User: The target is a PaaI family thioesterase from Burkholderiales: MSTTHAFADHIGLRIVESRPGHSICTVTIAAHHLNPHGVVHGAVLFALADTGMGAAVYPQLRPDQSCTTISAQIGYLAAARAGELRCETSVVRLGRTVAHLESRVMCDGQPVATASGQYAITARPPP

The starting nanobody, numbered sequentially along its chain, is: EVQLQASGGGFVQPGGSLRLSCAASGATSSRATMGWFRQAPGKEREFVSAIRMGDGEIHYYADSVKGRFTISRDNSKNTVYLQMNSLRAEDTATYYCAWVELTMGFKPTFYWGQGTQVTVSS

Here is the predicted structure of the unmutated complex.
Amino acid sequence: MSTTHAFADHIGLRIVESRPGHSICTVTIAAHHLNPHGVVHGAVLFALADTGMGAAVYPQLRPDQSCTTISAQIGYLAAARAGELRCETSVVRLGRTVAHLESRVMCDGQPVATASGQYAITARPPP
Amino acid sequence: EVQLQASGGGFVQPGGSLRLSCAASGATSSRATMGWFRQAPGKEREFVSAIRMGDGEIHYYADSVKGRFTISRDNSKNTVYLQMNSLRAEDTATYYCAWVELTMGFKPTFYWGQGTQVTVSS
Repeated sequence: MSTTHAFADHIGLRIVESRPGHSICTVTIAAHHLNPHGVVHGAVLFALADTGMGAAVYPQLRPDQSCTTISAQIGYLAAARAGELRCETSVVRLGRTVAHLESRVMCDGQPVATASGQYAITARPPP
Repeated sequence: EVQLQASGGGFVQPGGSLRLSCAASGATSSRATMGWFRQAPGKEREFVSAIRMGDGEIHYYADSVKGRFTISRDNSKNTVYLQMNSLRAEDTATYYCAWVELTMGFKPTFYWGQGTQVTVSS
């Protein structure tokens, strides 16, 4: 399963699982992901969580629904320098108008970030 | 390209039942959703019901049809069915089958079948 948009493709973000309420995204760390101190840029970790949240929630939505981020928060736990980043995301609650999601980012089995997000569910007319 | 063949419409009295079916051919995506939309004269096309065609059986219903309509699928035939019970005059519309491919980060892609008329006379 490939990524969903050009930014994700550009950084090598892959969606390896996307099903109702759950997703797994990965990035293999490369030099262009690193900040000047040789540590994975926080934006890469956020992109994993953000994309993972979309990949978990959209399969649960009706074909006439969409969602928009209300807020997303990430906590950086540890530096990552090499290896594979793996983000697992779960939909914690899908309400009528708001969805709550949580992500955990691991680097080769070690936690490097956690995130949470709240998304507004909106109607989208069919084309 | 996906092609959809819908059938089962007709004329019924209020309180009656109809069963719609829609068979898809040329479909290659396991992530698709099949479903039904309807359009009454002078109204916008609106969502009725849908079911995922992939892993896990997930059903969706518009509030106006919950408890009266039941969607089901036969994946061996790439076919969905809509059992419409307790029909009301408000259900009169052209019903369109849709194959919907959802891609993260992109608008959903809709493939539409021919409409089938459902008329509930009062």

How does it sit?

Expert: All structures and binding outcomes here are computed, not measured. The binder's Phe47, Ala50, Val100 and Phe110 surround target Pro63, while Phe37, Arg45 and Trp112 meet target Pro126. CDR2 touches target Pro20, and CDR3 reaches the helix carrying target Tyr58 and Pro59.

User: I'm considering ordering Ile58→Leu, in CDR2, where isoleucine touches target Pro20. Is predicted binding better or worse?

Expert: Better, so it becomes the working design. Leucine keeps that contact and perhaps fits the proline ring more comfortably. Binder Tyr60 and Trp112 gain hydrogen bonds to the backbone of target Gln60 and Pro127, respectively, though binder Asp63 loses its salt bridge with target Arg96.

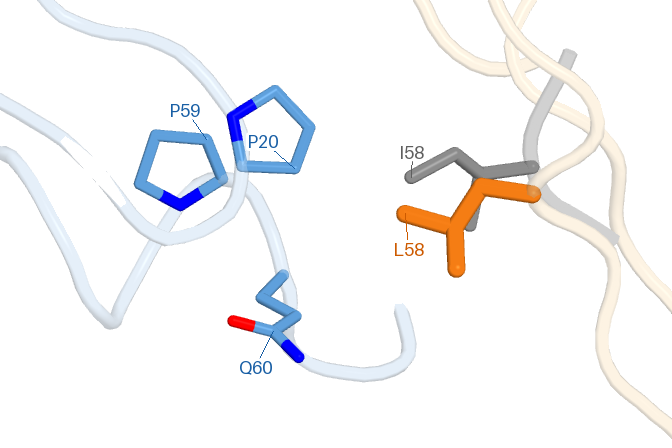
Ile58→Leu beside target Pro20, Pro59 and Gln60, with the old side chain gray, the new one orange and target residues blue. Here and below, any dashes link polar atoms that lie close in one sampled model; a bond that most other predictions lack is treated as absent in the text.

User: Leu58 touches target Pro20, while CDR3's Thr103 has no lasting contact. Is Leu58→Ile/Thr103→Asp neutral?

Expert: No, it is predicted to be detrimental. Isoleucine still meets Pro20 and aspartate has no steady partner, but binder Arg52 loses Pro20 and Leu102 loses target Pro59. Undoing the earlier leucine mutation plausibly contributes.

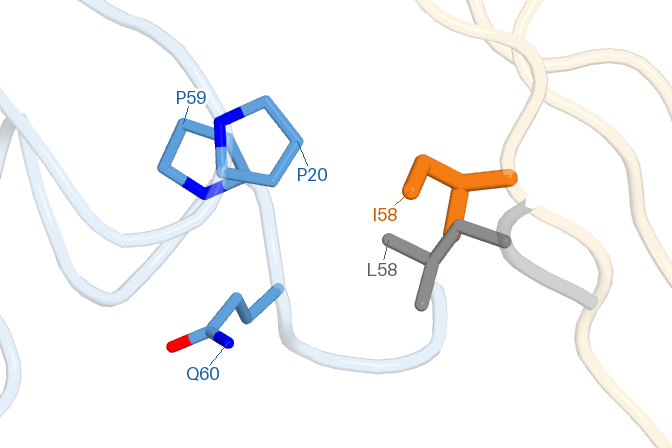
Leu58→Ile near target Pro20, Pro59 and Gln60.

User: In CDR3, Gly105 grazes target Thr3, and Phe106 lies against target Ile15, Gly54, Ala55 and Tyr58. Is Gly105→Leu/Phe106→Met stronger, weaker or unchanged?

Expert: Weaker, by prediction. Leucine reaches target His5, but methionine keeps only Gly54 and Tyr58. It may cover this nonpolar patch less well than a ring, or the loop may miss glycine's flexibility.

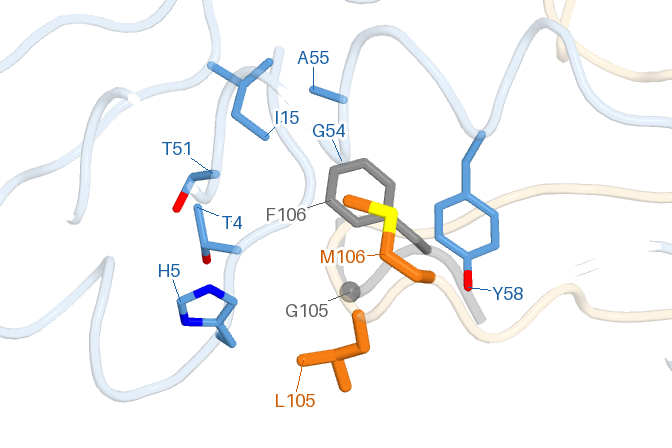
Gly105→Leu/Phe106→Met near target His5, Ile15, Gly54, Ala55 and Tyr58.

User: CDR3's Phe110 contacts target Pro63, Pro126 and Pro127. Does Phe110→Trp retain less affinity?

Expert: Yes, far less is predicted. The variant has no reliable placement, so its contacts are unknown. The larger ring may not fit between the prolines.

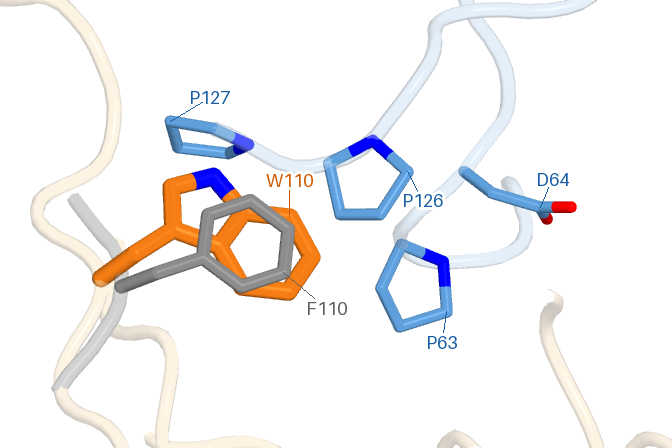
Phe110→Trp laid onto the earlier design's pose, near target Pro63, Pro126 and Pro127.

User: CDR2's Arg52 touches target Pro20, and CDR3's Pro108 touches target Arg124. How does Arg52→Tyr/Pro108→Arg rank against the working design?

Expert: The variant is predicted to be far stronger and takes over. Tyrosine keeps Pro20. Arg108 rests against target Pro63 and hydrogen-bonds to the backbone of Arg62, Pro63 and Gln65, while binder Arg45 gains bonds to the Pro126 and Pro127 backbone. Arginine's hydrogen-bond donors suit exposed carbonyls, but this pair cannot apportion the credit.

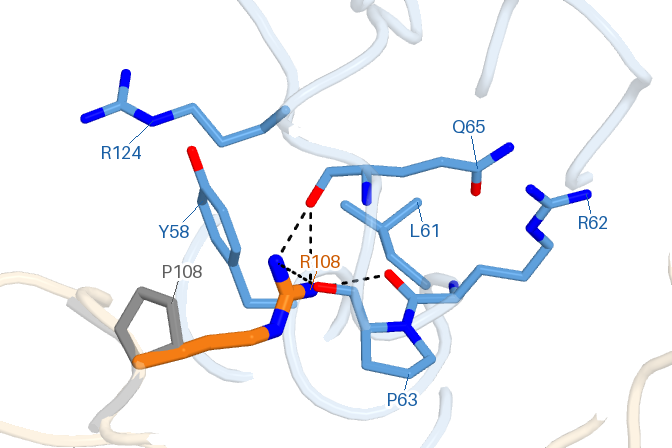
Pro108→Arg beside target Arg62, Pro63, Gln65 and Arg124.

User: Tyr52 meets target Pro20, and Phe106 covers the patch around target Ala55. Would Tyr52→Phe/Phe106→Tyr improve our hit?

Expert: No, it is a predicted setback. Phe52 keeps Pro20, but Tyr106 touches target His5 and Tyr58, giving up Ile15, Gly54 and Ala55. Its hydroxyl may suit that nonpolar surface poorly, though either mutation could matter.

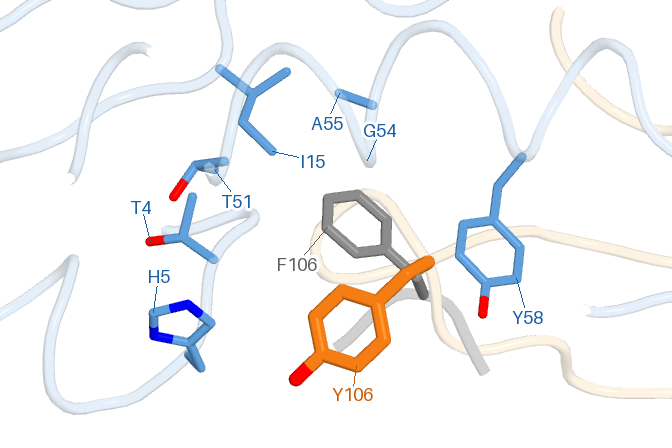
Phe106→Tyr near target His5, Ile15, Gly54, Ala55 and Tyr58.

User: Arg108 bonds to the backbone of target Arg62, Pro63 and Gln65. If I order Arg108→Tyr, should I expect better or worse binding?

Expert: Worse; predicted binding drops. Tyrosine bonds to target Tyr58's backbone and touches Pro63 and Arg124, but arginine's bonds disappear, as do binder Arg45's. A hydroxyl apparently cannot replace that network.

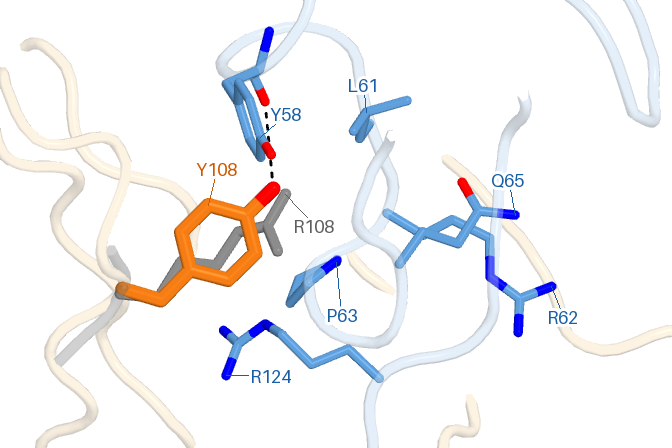
Arg108→Tyr near target Tyr58, Pro63, Gln65 and Arg124.

User: Is Arg108→Ala, at the same target loop, a neutral change?

Expert: No, it is computed to be detrimental. Alanine only brushes target Arg124, and Arg45's bonds are again lost. With no added bulk to blame, this suggests arginine itself contributes.

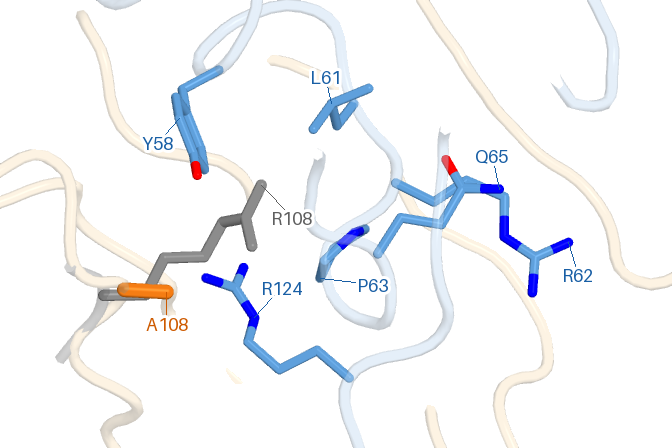
Arg108→Ala near target Arg62, Pro63, Gln65 and Arg124.

User: CDR3's Leu102 lies against target Tyr58 and Pro59, and Arg108 holds the Pro63 loop. Where does Leu102→Met/Arg108→Leu fall: stronger, weaker or unchanged?

Expert: Much weaker, in the prediction. Methionine keeps both partners. Leu108 touches target Pro63 and Arg124, but its side chain cannot hydrogen-bond, which probably explains part of the loss.

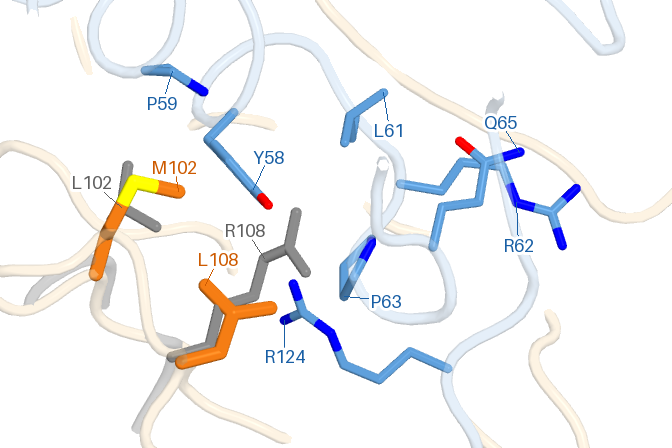
Leu102→Met/Arg108→Leu near target Tyr58, Pro59, Pro63 and Arg124.

User: Starting from those same contacts, does Leu102→Ile/Arg108→Pro retain less affinity?

Expert: Yes, it is predicted to retain far less. Isoleucine loses target Pro59, and proline touches only target Arg124. Both reduced nonpolar contact and missing hydrogen bonds could contribute.

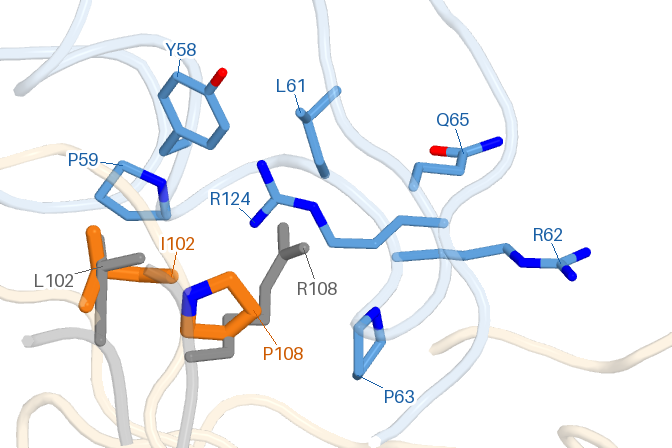
Leu102→Ile/Arg108→Pro near target Tyr58, Pro59, Pro63 and Arg124.

User: Thr103 has no lasting partner, and neighboring Met104 now touches target Thr4. Which binds more strongly, Thr103→Asp/Met104→Leu or the working design?

Expert: The variant is predicted to be stronger and is carried forward. Aspartate makes no steady contact, leucine meets target Ile15, and binder Tyr60 gains a bond to target Leu61's backbone. Leucine against isoleucine is a plausible hydrophobic gain, though neither mutation is isolated.

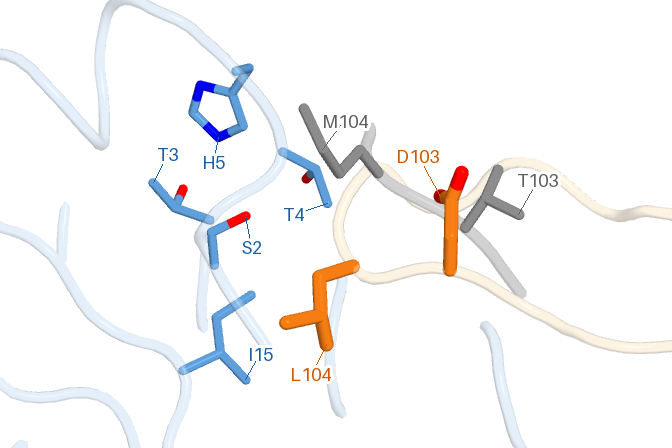
Thr103→Asp/Met104→Leu near target Thr4, His5 and Ile15.

User: Would Leu102→Lys, where leucine meets target Tyr58 and Pro59, be an improvement?

Expert: No, the prediction is a setback. Lysine bonds to the backbone of target Tyr58 and Leu61 but loses Pro59, and binder Arg31 and Arg45 lose backbone bonds. The new bonds may not repay the lost nonpolar contact and the cost of shielding a charge from water.

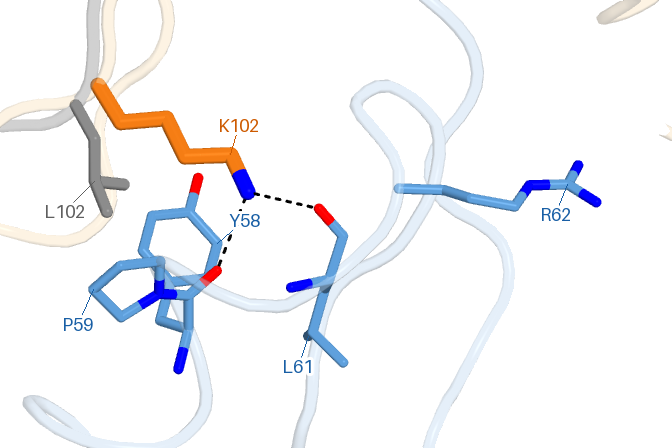
Leu102→Lys near target Tyr58, Pro59 and Leu61.

User: Tyr52 touches target Pro20, and Arg108 now bonds to the backbone of target Tyr58, Arg62 and Gln65. Before I order Tyr52→Lys/Arg108→Pro, is it better or worse?

Expert: Far worse; predicted binding falls sharply. Lysine keeps Pro20 and bonds to target Pro59's backbone, while proline hardly reaches target Arg124. Losing arginine's network is again a likely contributor.

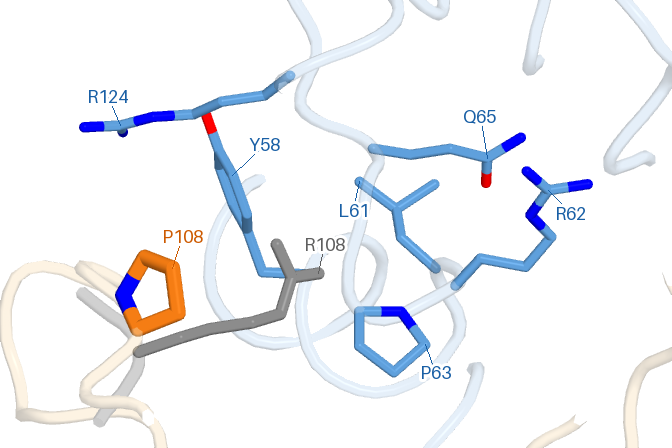
Arg108→Pro near target Tyr58, Arg62, Gln65 and Arg124.

User: CDR3's Val100 touches target Pro63. Is Val100→Leu neutral?

Expert: No, it is predicted to hurt. Leucine keeps Pro63, but binder Thr33 and Arg108 lose it, and Arg108 comes near the similarly charged target Arg124. The extra bulk seems to displace its neighbors.

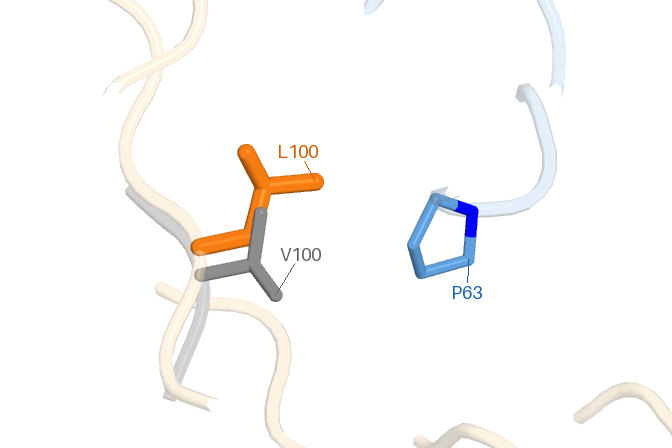
Val100→Leu beside target Pro63.

User: Leu58 now meets target Pro20 and Gln60, and Phe106 covers the Ala55 patch. Is Leu58→Phe/Phe106→Gly stronger, weaker or unchanged?

Expert: Weaker, as modelled. Phe58 keeps only Pro20, and glycine just skims target Tyr58. Uncovering the nonpolar patch probably costs something, though both positions lose contact.

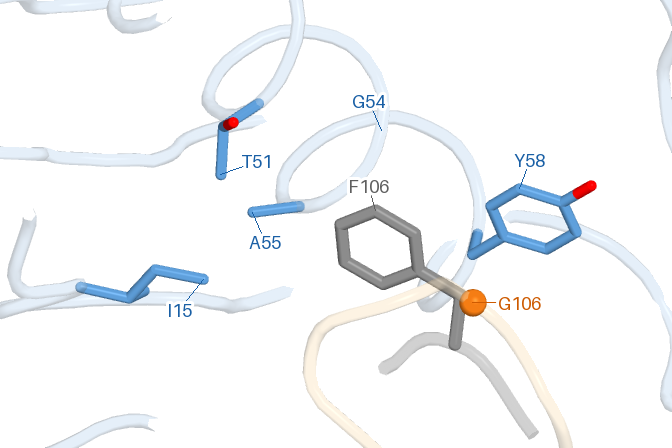
Phe106→Gly near target Ile15, Gly54, Ala55 and Tyr58.

User: Arg108 holds the target's Pro63 loop, and Phe110 lies among Pro63, Pro126 and Pro127. Does Arg108→Lys/Phe110→Thr retain less affinity?

Expert: Yes, much less is expected. Lysine still bonds to target Arg62 and Gln65 but loses Tyr58 and Pro63. Threonine scarcely reaches Pro126 and is probably too small to bridge the prolines. The two effects cannot be separated.

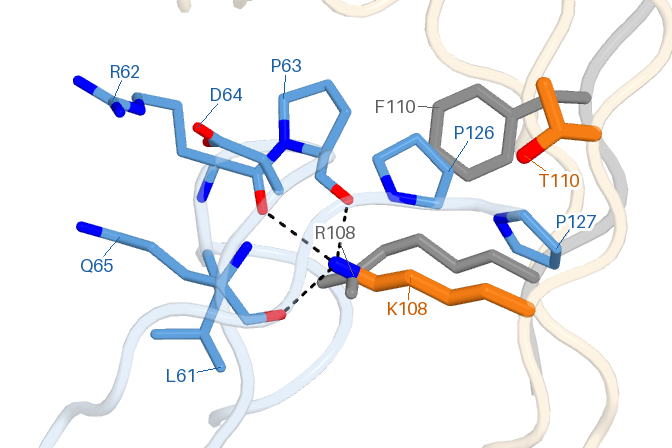
Arg108→Lys/Phe110→Thr near target Arg62, Pro63, Gln65, Pro126 and Pro127.

User: CDR1's Arg31 bonds to target Ser18's backbone, and Tyr52 touches target Pro20. Which ranks higher, Arg31→Glu/Tyr52→His or the working design?

Expert: Neither; predicted binding is about the same, and the working design stays. Glutamate only grazes Ser18, histidine keeps Pro20, and binder Asp63 loses its salt bridge with target Arg96. These polar contacts seem dispensable, unless the effects cancel.

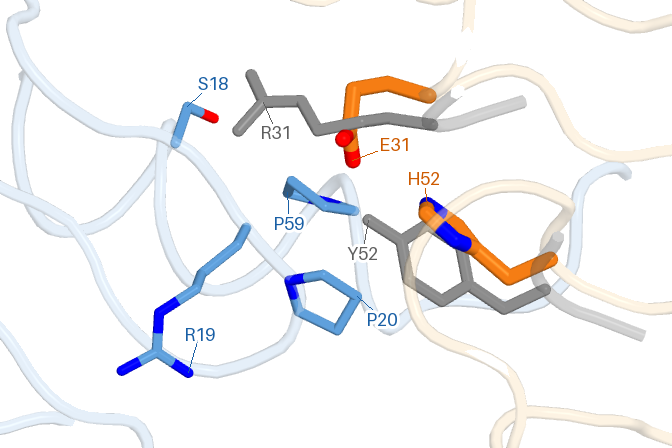
Arg31→Glu/Tyr52→His near target Ser18, Arg19 and Pro20.

User: Leu102 meets target Tyr58 and Pro59, and Leu104 meets target Ile15. Would Leu102→Phe/Leu104→Phe improve the hit?

Expert: No, it is a computed setback. Phe104 adds target Met1 and Ser18, but Phe102 loses Tyr58 and binder Thr33 loses target Pro63. The larger rings may unsettle the loop's fit.

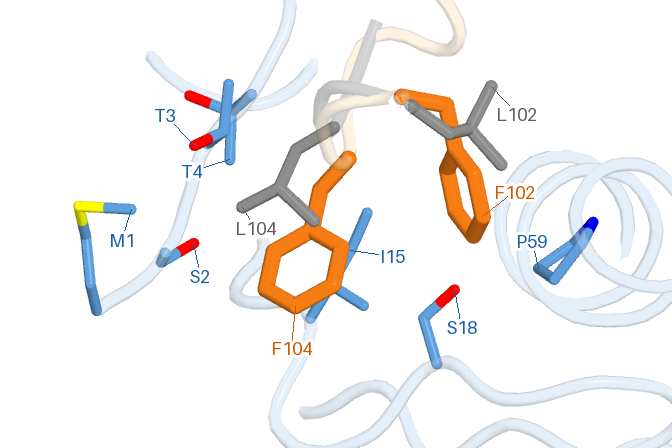
Leu102→Phe/Leu104→Phe near target Met1, Ile15, Ser18 and Pro59.

User: Which design is best overall?

Expert: The one carrying Arg52→Tyr/Ile58→Leu/Thr103→Asp/Met104→Leu/Pro108→Arg. It is predicted to bind far better than the start, with a confidently modelled interface.

Its sequence is: EVQLQASGGGFVQPGGSLRLSCAASGATSSRATMGWFRQAPGKEREFVSAIYMGDGELHYYADSVKGRFTISRDNSKNTVYLQMNSLRAEDTATYYCAWVELDLGFKRTFYWGQGTQVTVSS

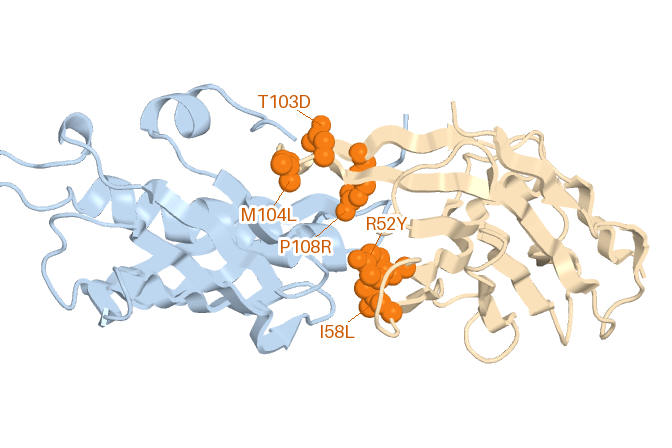
The final complex, with the target pale blue, the binder pale orange and side chains that differ from the start as orange spheres.

User: What does this target want from a binder?

Expert: The predictions favor a close fit around its prolines and hydrogen bonds to its exposed backbone. Binder Arg108 supplies those bonds at target Tyr58, Arg62 and Gln65. Val100 and Phe110 enclose target Pro63, with Phe110 also reaching Pro126 and Pro127. Framework Phe37, Arg45, Phe47, Tyr60 and Trp112 support this region, though none is varied.

Nonpolar side chains are favored nearby: Leu102 against target Tyr58 and Pro59, Leu58 against Pro20, and, on evidence from paired mutations only, Leu104 against Ile15 and Phe106 over Gly54 and Ala55. Binder positions 31 and 52 appear more tolerant.

The predictions argue against replacing Arg108, enlarging Val100 or Phe110, and putting lysine at 102, even though it adds hydrogen bonds.